Substitutions in a nanobody against a NUDIX hydrolase

The target is a NUDIX hydrolase from Cyanophyceae, possibly a single domain of it.

Target sequence: MPIQVAIAILCQDNQFLMQLRDNIPEIIYPGHWAFFGGHLELEEPPAAAVRRELAEEIGHVPSQLSLFKSYDDDHVIRHVFYAPLTVSIDALELNEGWDMGFFTLEDVHRGDRYSERAGKVCPLGALHQQILLDFWEHNRLLG

Starting nanobody, numbered sequentially along the chain: EVQLVESGGGLVQAGGSLRLSCVASGITISNLEMAWYRQPPGNERDWVATIYGRSSSYADSVKGRFTVSRDNAKNTLYLQMNSLEPEDTATYYCWDVGRKIWGQGTLVTVSS

A model of the two together, with the target as the first chain:
């Protein structure tokens, strides 16, 4: 059975809210900017998983979550959802991770962003960068 | 069985260049997230670069000097290392991020 995860692209003012993962060796992408989300539970639909993860991670679940694309590499299936973030970042509660912050398209292309809490520039992983670029290109083409 | 085999390491003077290769068998890497790590003598493994699709990311210490790429026809991942510094001395490992599979490593020694 492939590993399945559900992740969210949270959009506000043409920017994307990302999580800075803790810089500890036990997690995937330590000290990298990544999407909010996590593994599906047994028999859990991907949409339910992403809603559960957002509630846990930032204390907020957008009312409209839509599937953008599922990325299948024969080992992991990544279900990518997107939603407008209609509340201020100040209304969110970061319950997991080191920091959170908005990425502009320029930040996505550059592949990094400064983190106040880490006190340094931290990388955006190649997979996360590519997914954001795919999402941006798709939305522009559809209009 | 899945295998990742690195090659291309060796002794090089500071300022020089090397290209490392990682040949994959048992999997097709074209749609995979792949990475390079390095382990300096007596130290932990450090992230160097990651590639997925047309996107890549790099550790600050190697930005502008190293380039990760792949040749899908040869099922091979590359790391082009330019402007090498003695601090780049390490065993370099190819890494399948999703499957958490390491290669055997290839040693790069940069002399001053």
């Amino acid at each position: 059975m492939p590993i399945q995860v559900a992740i969210a692209i949270l959009c506000q003012d043409n920017q994307f809210l990302m999580q800075l993962r803790d810089n500890i060796p036990e997690i995937i992408y330590p000290g990298h900017w990544a999407f909010f989300g996590g593994h599906l539970e047994l028999e859990e639909p991907p949409a339910a998983a992403v809603r559960r993860e957002l509630a846990e991670e930032i204390g907020h679940v957008p009312s409209q979550l839509s599937l953008f694309k599922s990325y299948d590499d024969d080992h992991v299936i990544r279900h990518v959802f997107y939603a407008p973030l209609t509340v201020s970042i100040d209304a969110l509660e970061l319950n997991e991770g080191w920091d959170m912050g908005f990425f502009t398209l320029e930040d996505v292309h550059r592949g990094d962003r400064y983190s106040e809490r880490a006190g340094k520039v931290c990388p955006l992983g190649a997979l996360h960068q590519q997914i954001l670029l795919d999402f941006w290109e798709h939305n522009r083409l559809l209009g | 069985e899945v295998q990742l085999v690195e090659s291309g390491g060796g002794l090089v003077q500071a300022g020089g260049s090397l290209r490392l290769s990682c040949v994959a068998s048992g999997i097709t890497i074209s749609n995979l997230e792949m990475a390079w790590y390095r382990q300096p003598p007596g130290n932990e493994r450090d992230w160097v670069a990651t590639i997925y699709g047309r996107s890549s990311s790099y550790a600050d210490s190697v930005k502008g000097r190293f380039t990760v790429s792949r040749d899908n026809a040869k099922n091979t991942l590359y790391l082009q290392m330019n402007s090498l510094e003695p601090e780049d001395t390490a065993t370099y490992y190819c890494w399948d991020v999703g499957r958490k599979i390491w290669g055997q490593g290839t040693l790069v020694t940069v002399s001053s």

All structures and binding outcomes here are computed predictions, not measurements.

Problem: Would phenylalanine in place of the binder's Leu32 (CDR1), with proline in place of Gly53 (CDR2), likely compromise its hold on the target?

Solution: Yes, probably severely. In the parent, meaning the best design so far, Leu32 rests against target Asp73 and Gly53 grazes target Gln130. The mutant cannot be placed reliably, and neither substitution can be blamed alone.

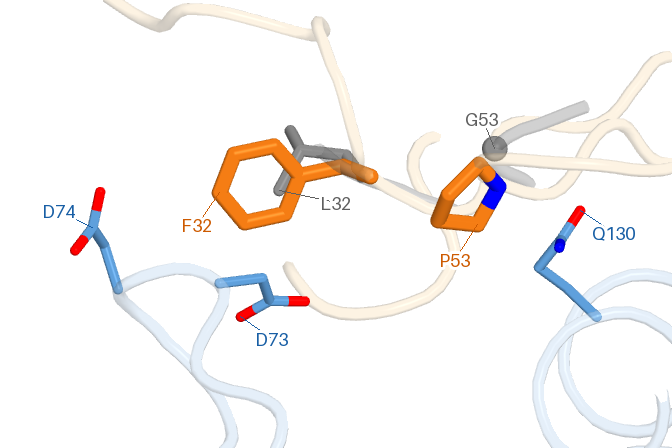
Phe32 and Pro53 (orange) replace Leu32 and Gly53 (gray), laid onto the parent's pose beside target Asp73, Asp74 and Gln130 (blue). Each close-up shows one of several predicted models, with close polar atoms joined by dashes; the text counts only contacts that most of the models share.

Problem: What is the predicted effect on binding of lysine in place of Ser55 in CDR2?

Solution: Negative. Serine nestles against target Ala126, Gln129 and Gln130, hydrogen bonding to both glutamines. Lysine keeps only a bond to Gln129 and the binder shifts, suggesting that the long side chain fits poorly.

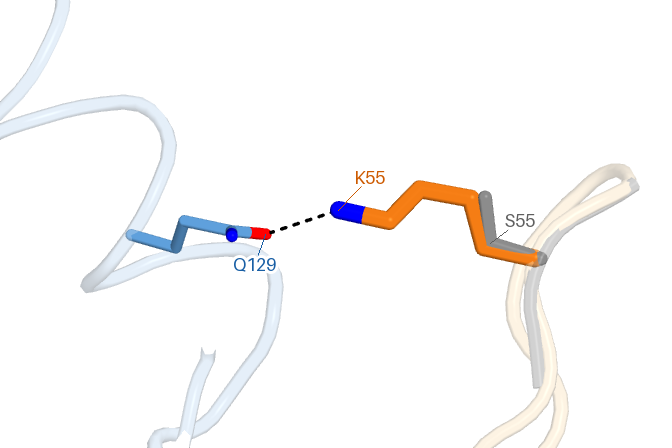
Lysine replaces Ser55 near target Gln129, with the parent laid onto the new pose.

Problem: How does aspartate in place of Tyr52 in CDR2 look for binding?

Solution: Very poor; predicted binding deteriorates sharply. Tyrosine lies against target Ala126, Leu127 and Gln130, a partly nonpolar helical surface that a short, charged group probably cannot cover. No dependable pose emerges for the mutant.

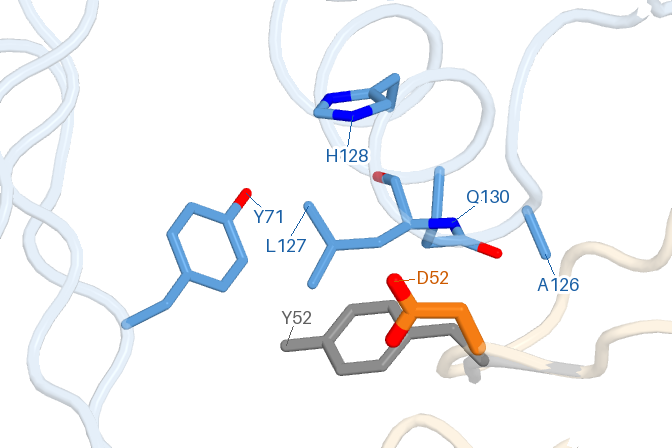
Aspartate replaces Tyr52, laid onto the parent's pose near target Ala126, Leu127 and Gln130.

Problem: Is the mutant with glycine in place of Glu33 in CDR1 better than the parent, worse, or the same?

Solution: Far worse, by prediction. Glutamate hydrogen bonds to target Tyr29 and leans on both Tyr29 and Leu127. Glycine has no side chain for either job, which may be why the model finds no convincing pose.

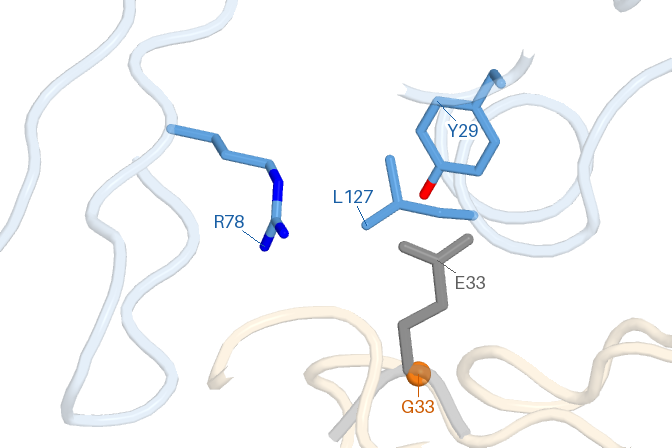
Glycine replaces Glu33, laid onto the parent's pose near target Tyr29, Arg78 and Leu127.

Problem: Would leucine in place of Ser55 likely compromise the binder's hold?

Solution: Yes, it likely would. Leucine cannot reproduce serine's side-chain hydrogen bonds and only brushes target Gln129. The pose shifts, moving binder Glu33 from target Leu127 to Gly125 and Ala126, while binder Leu32 and Thr50 lose their contacts.

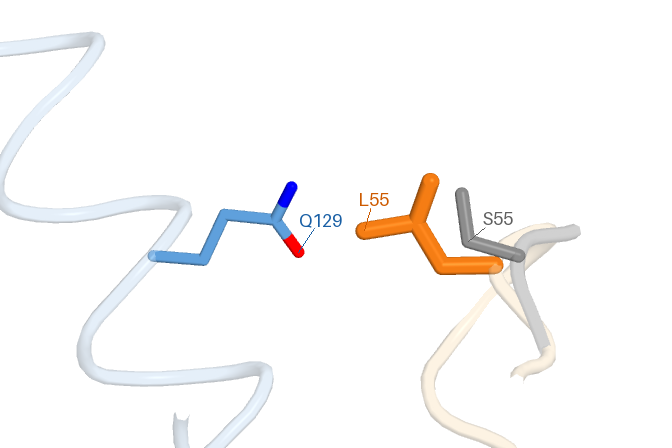
Leucine replaces Ser55 near target Gln129, with the parent laid onto the new pose.

Problem: What is the predicted effect of alanine in place of Ser55?

Solution: Negative. Alanine preserves the fit against target Ala126, Gln129 and Gln130, along with the backbone hydrogen bond to Gln130. Only the hydroxyl's bonds to the glutamines disappear, so small size alone appears insufficient.

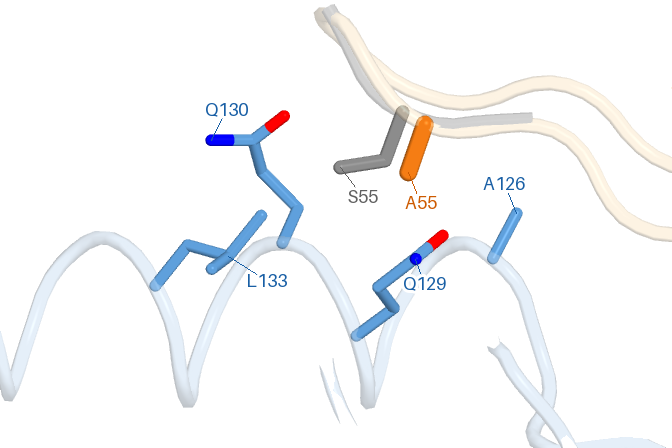
Alanine replaces Ser55 beside target Ala126, Gln129 and Gln130.

Problem: How does serine in place of Gly98 in CDR3 look for binding?

Solution: Promising: predicted binding improves. The backbone hydrogen bond to target His75 remains, and serine adds bonds to target Asp73 and Arg78. A hydroxyl both donates and accepts hydrogen bonds, which probably suits these oppositely charged neighbours. This mutant becomes the parent.

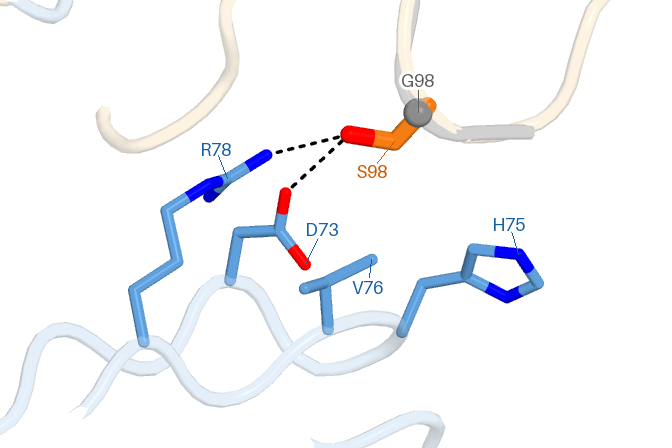
Serine replaces Gly98 among target Asp73, His75, Val76 and Arg78.

Problem: With lysine in place of Leu32, is binding better, worse, or the same?

Solution: Better, by prediction. Leucine simply rests on target Asp73. Lysine keeps that contact, hydrogen bonds to the Asp73 backbone and forms a salt bridge with target Asp74, so its positive charge seems to suit this acidic loop. Binder Asn31 and Arg99 also gain bonds to Asp74, although Ser98 loses its bond to target Arg78. Lys32 is carried forward.

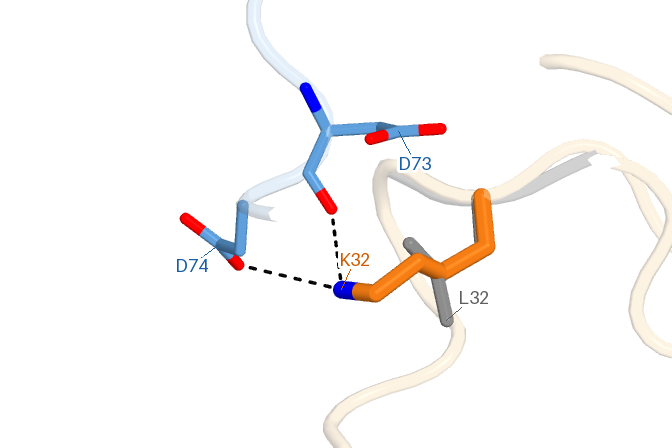
Lysine replaces Leu32 beside target Asp73 and Asp74.

Problem: Would isoleucine in place of Met34 (CDR1), with glutamine in place of Lys100 (CDR3), likely compromise the hold?

Solution: Unlikely; the hold would probably tighten. Neither residue at position 34 touches the target steadily, and glutamine gives up lysine's contact with target Ile28. The contacts do not explain the gain, and neither substitution can be credited alone. Both join the parent.

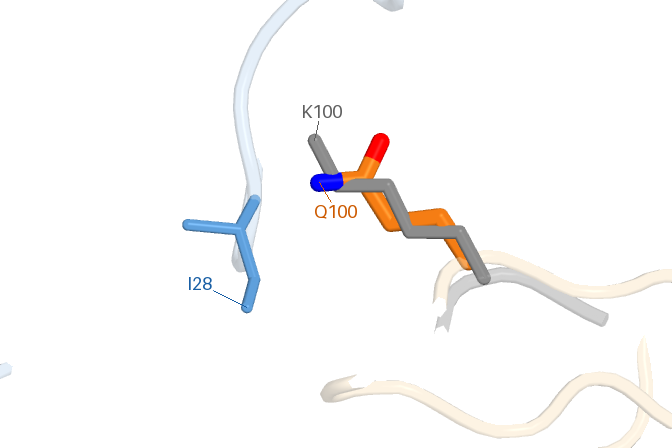
Glutamine replaces Lys100 near target Ile28.

Problem: What is the predicted effect of asparagine in place of Ser57 in CDR2?

Solution: Negative. Serine only skims target Leu124, Gly125 and Ala126, whereas asparagine hydrogen bonds to the backbones of target Gly111 and Leu124. However, binder Ser55 loses its bond to target Gln129, which may outweigh those additions.

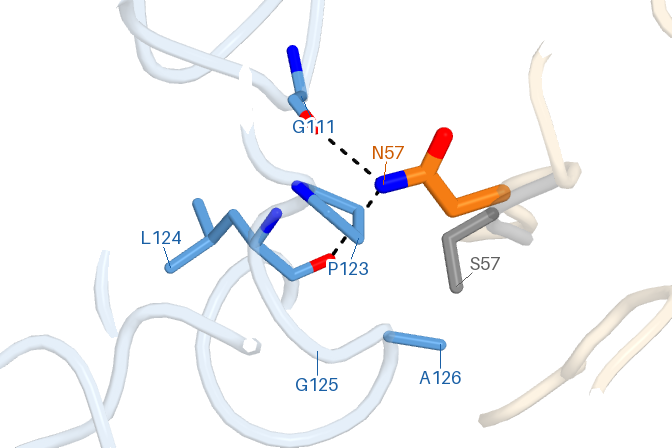
Asparagine replaces Ser57 near target Gly111, Leu124, Gly125 and Ala126.

Problem: How does isoleucine in place of Thr50 in CDR2 look for binding?

Solution: Very poor; predicted binding falls steeply. Isoleucine keeps threonine's contact with target Ala126 and reaches Tyr29, while binder Asn31 loses its bond to target Asp74. Extra bulk or the missing hydroxyl may matter, but the contacts hardly explain so large a drop.

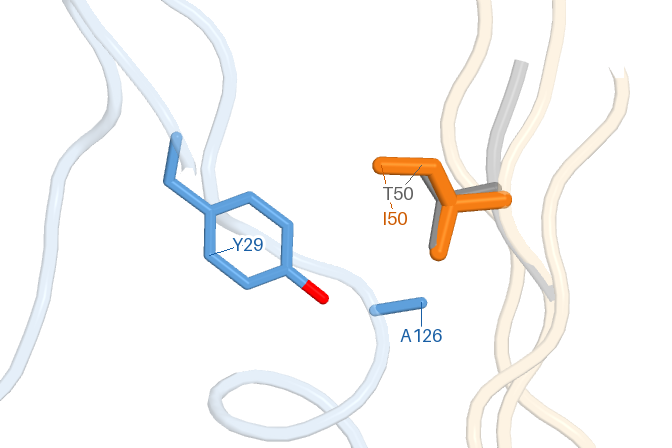
Isoleucine replaces Thr50 beside target Tyr29 and Ala126.

Problem: Is the mutant with lysine in place of Arg99 in CDR3 better, worse, or the same?

Solution: Worse, in the model. Lysine retains the charge and the contact with target His75 but loses the hydrogen bond to the backbone of target Asp74. Arginine's broader set of donors probably matters beyond its charge.

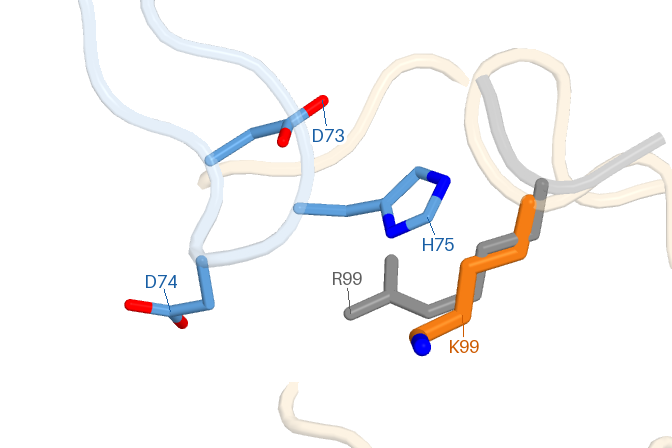
Lysine replaces Arg99 beside target Asp73, Asp74 and His75.

Problem: Would phenylalanine in place of Ser55, with threonine in place of Ser98, likely compromise the hold?

Solution: Yes, likely by a wide margin. Phenylalanine reaches target Leu133 but forfeits the hydrogen bonds to Gln129 and Gln130. In this parent, Ser98 again bonds to both target Asp73 and Arg78; threonine keeps only the Asp73 bond and touches target Val76. Binder Arg54 and Arg99 lose bonds too. Either substitution, or both, could be responsible.

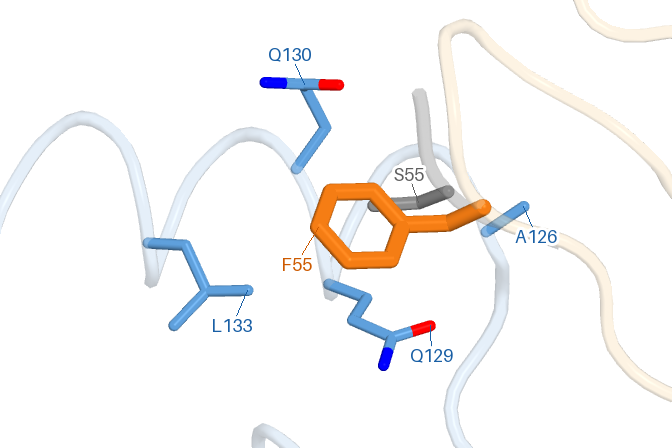
Phenylalanine replaces Ser55 beside target Ala126, Gln129, Gln130 and Leu133.

Problem: What is the predicted effect of isoleucine in place of Ser55?

Solution: Negative. Isoleucine still sits against target Ala126, Gln129 and Gln130, but serine's hydrogen bonds vanish, as does the bond from binder Arg54's backbone to Gln130. Nonpolar contact apparently cannot make up for them.

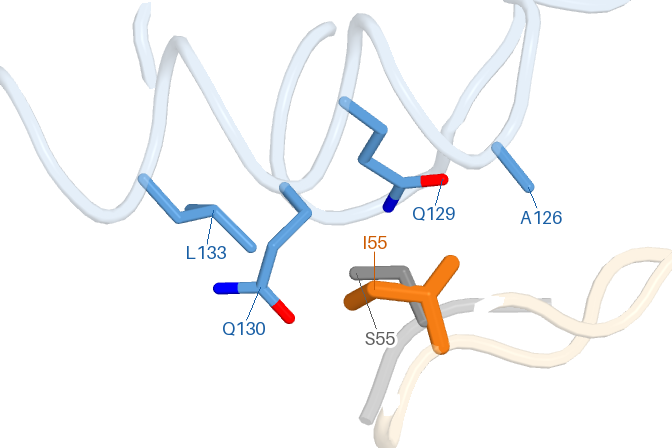
Isoleucine replaces Ser55 beside target Ala126, Gln129 and Gln130.

Problem: How does arginine in place of Ser98 look for binding?

Solution: Very poor; predicted binding deteriorates greatly. Arginine touches target Val76 but loses serine's bonds to Asp73 and Arg78, and it brings a positive charge close to Arg78, which probably repels it. Binder Asn31, Glu33 and Arg99 also lose hydrogen bonds.

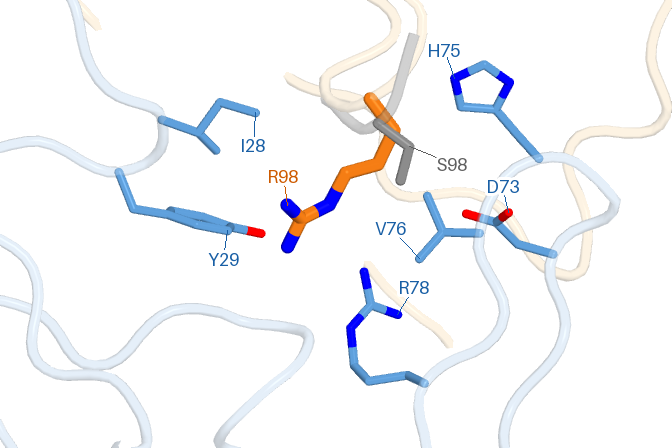
Arginine replaces Ser98 near target Asp73, Val76 and Arg78.

Problem: With arginine in place of Tyr52, is binding better, worse, or the same?

Solution: Far worse, by prediction. Arginine keeps the contact with target Ala126 but not those with Leu127 and Gln130. The pose shifts, and binder Asn31 and Lys32 lose contacts with target Asp72 to Asp74. As with aspartate, a charged side chain seems a poor replacement for the aromatic ring.

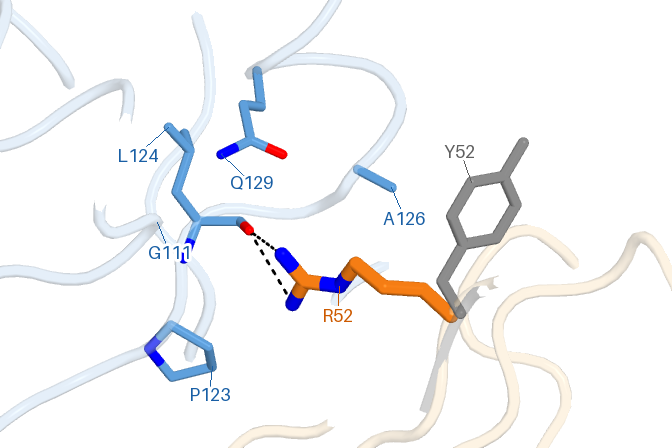
Arginine replaces Tyr52 near target Leu124, Ala126 and Gln129, with the parent laid onto the new pose.

Problem: Would glycine in place of Ser98 likely compromise the hold?

Solution: Yes, it likely would. Returning to glycine removes the bonds to target Asp73 and Arg78, leaving only glancing contact with His75 and Val76. This supports the hydroxyl as the source of the earlier gain.

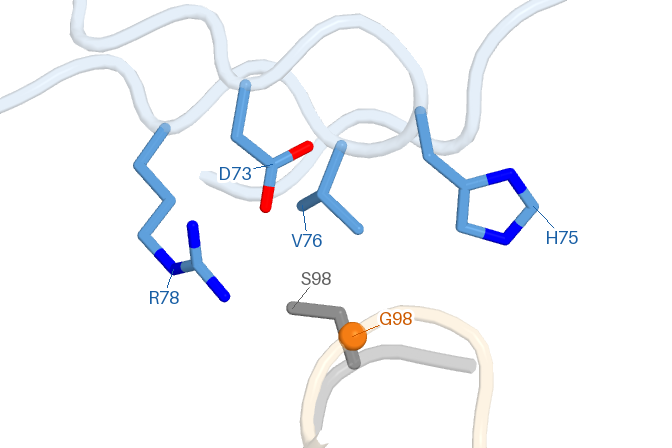
Glycine replaces Ser98 among target Asp73, His75, Val76 and Arg78.

The best design carries Lys32, Ile34, Ser98 and Gln100. It has a confidently modelled interface and is predicted to bind far better than the starting nanobody.

Final sequence: EVQLVESGGGLVQAGGSLRLSCVASGITISNKEIAWYRQPPGNERDWVATIYGRSSSYADSVKGRFTVSRDNAKNTLYLQMNSLEPEDTATYYCWDVSRQIWGQGTLVTVSS

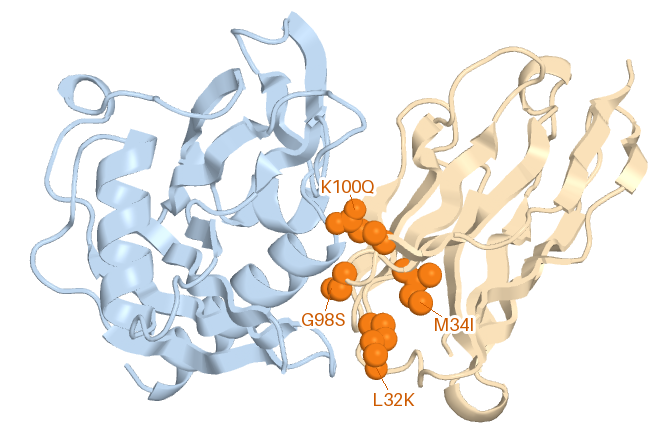
The final complex shows the target in pale blue, the binder in pale orange and the substituted side chains as orange spheres.

Along the target's helix from Ala126 to Gln130, the predictions favor a binder with threonine at 50, aromatic tyrosine at 52 and serine at 55, whose small hydroxyl side chain bonds to both glutamines. Glutamate at binder position 33 spans target Tyr29 and Leu127. Around target Asp73, Asp74 and Arg78, they favor lysine at 32 for a salt bridge, with serine at 98 and arginine at 99 for hydrogen bonds. Binder Asn31, Trp47, Arg54, Lys63 and Val97 also make contacts but are untested, while Ile34 and Gln100 are supported only as a pair.

The predictions argue against charge at binder position 52, nonpolar or long side chains at 55, glycine at 33 or 98, isoleucine at 50, asparagine at 57 and a positive charge beside target Arg78. They tend to favor new polar contacts that leave the existing CDR2 contacts intact.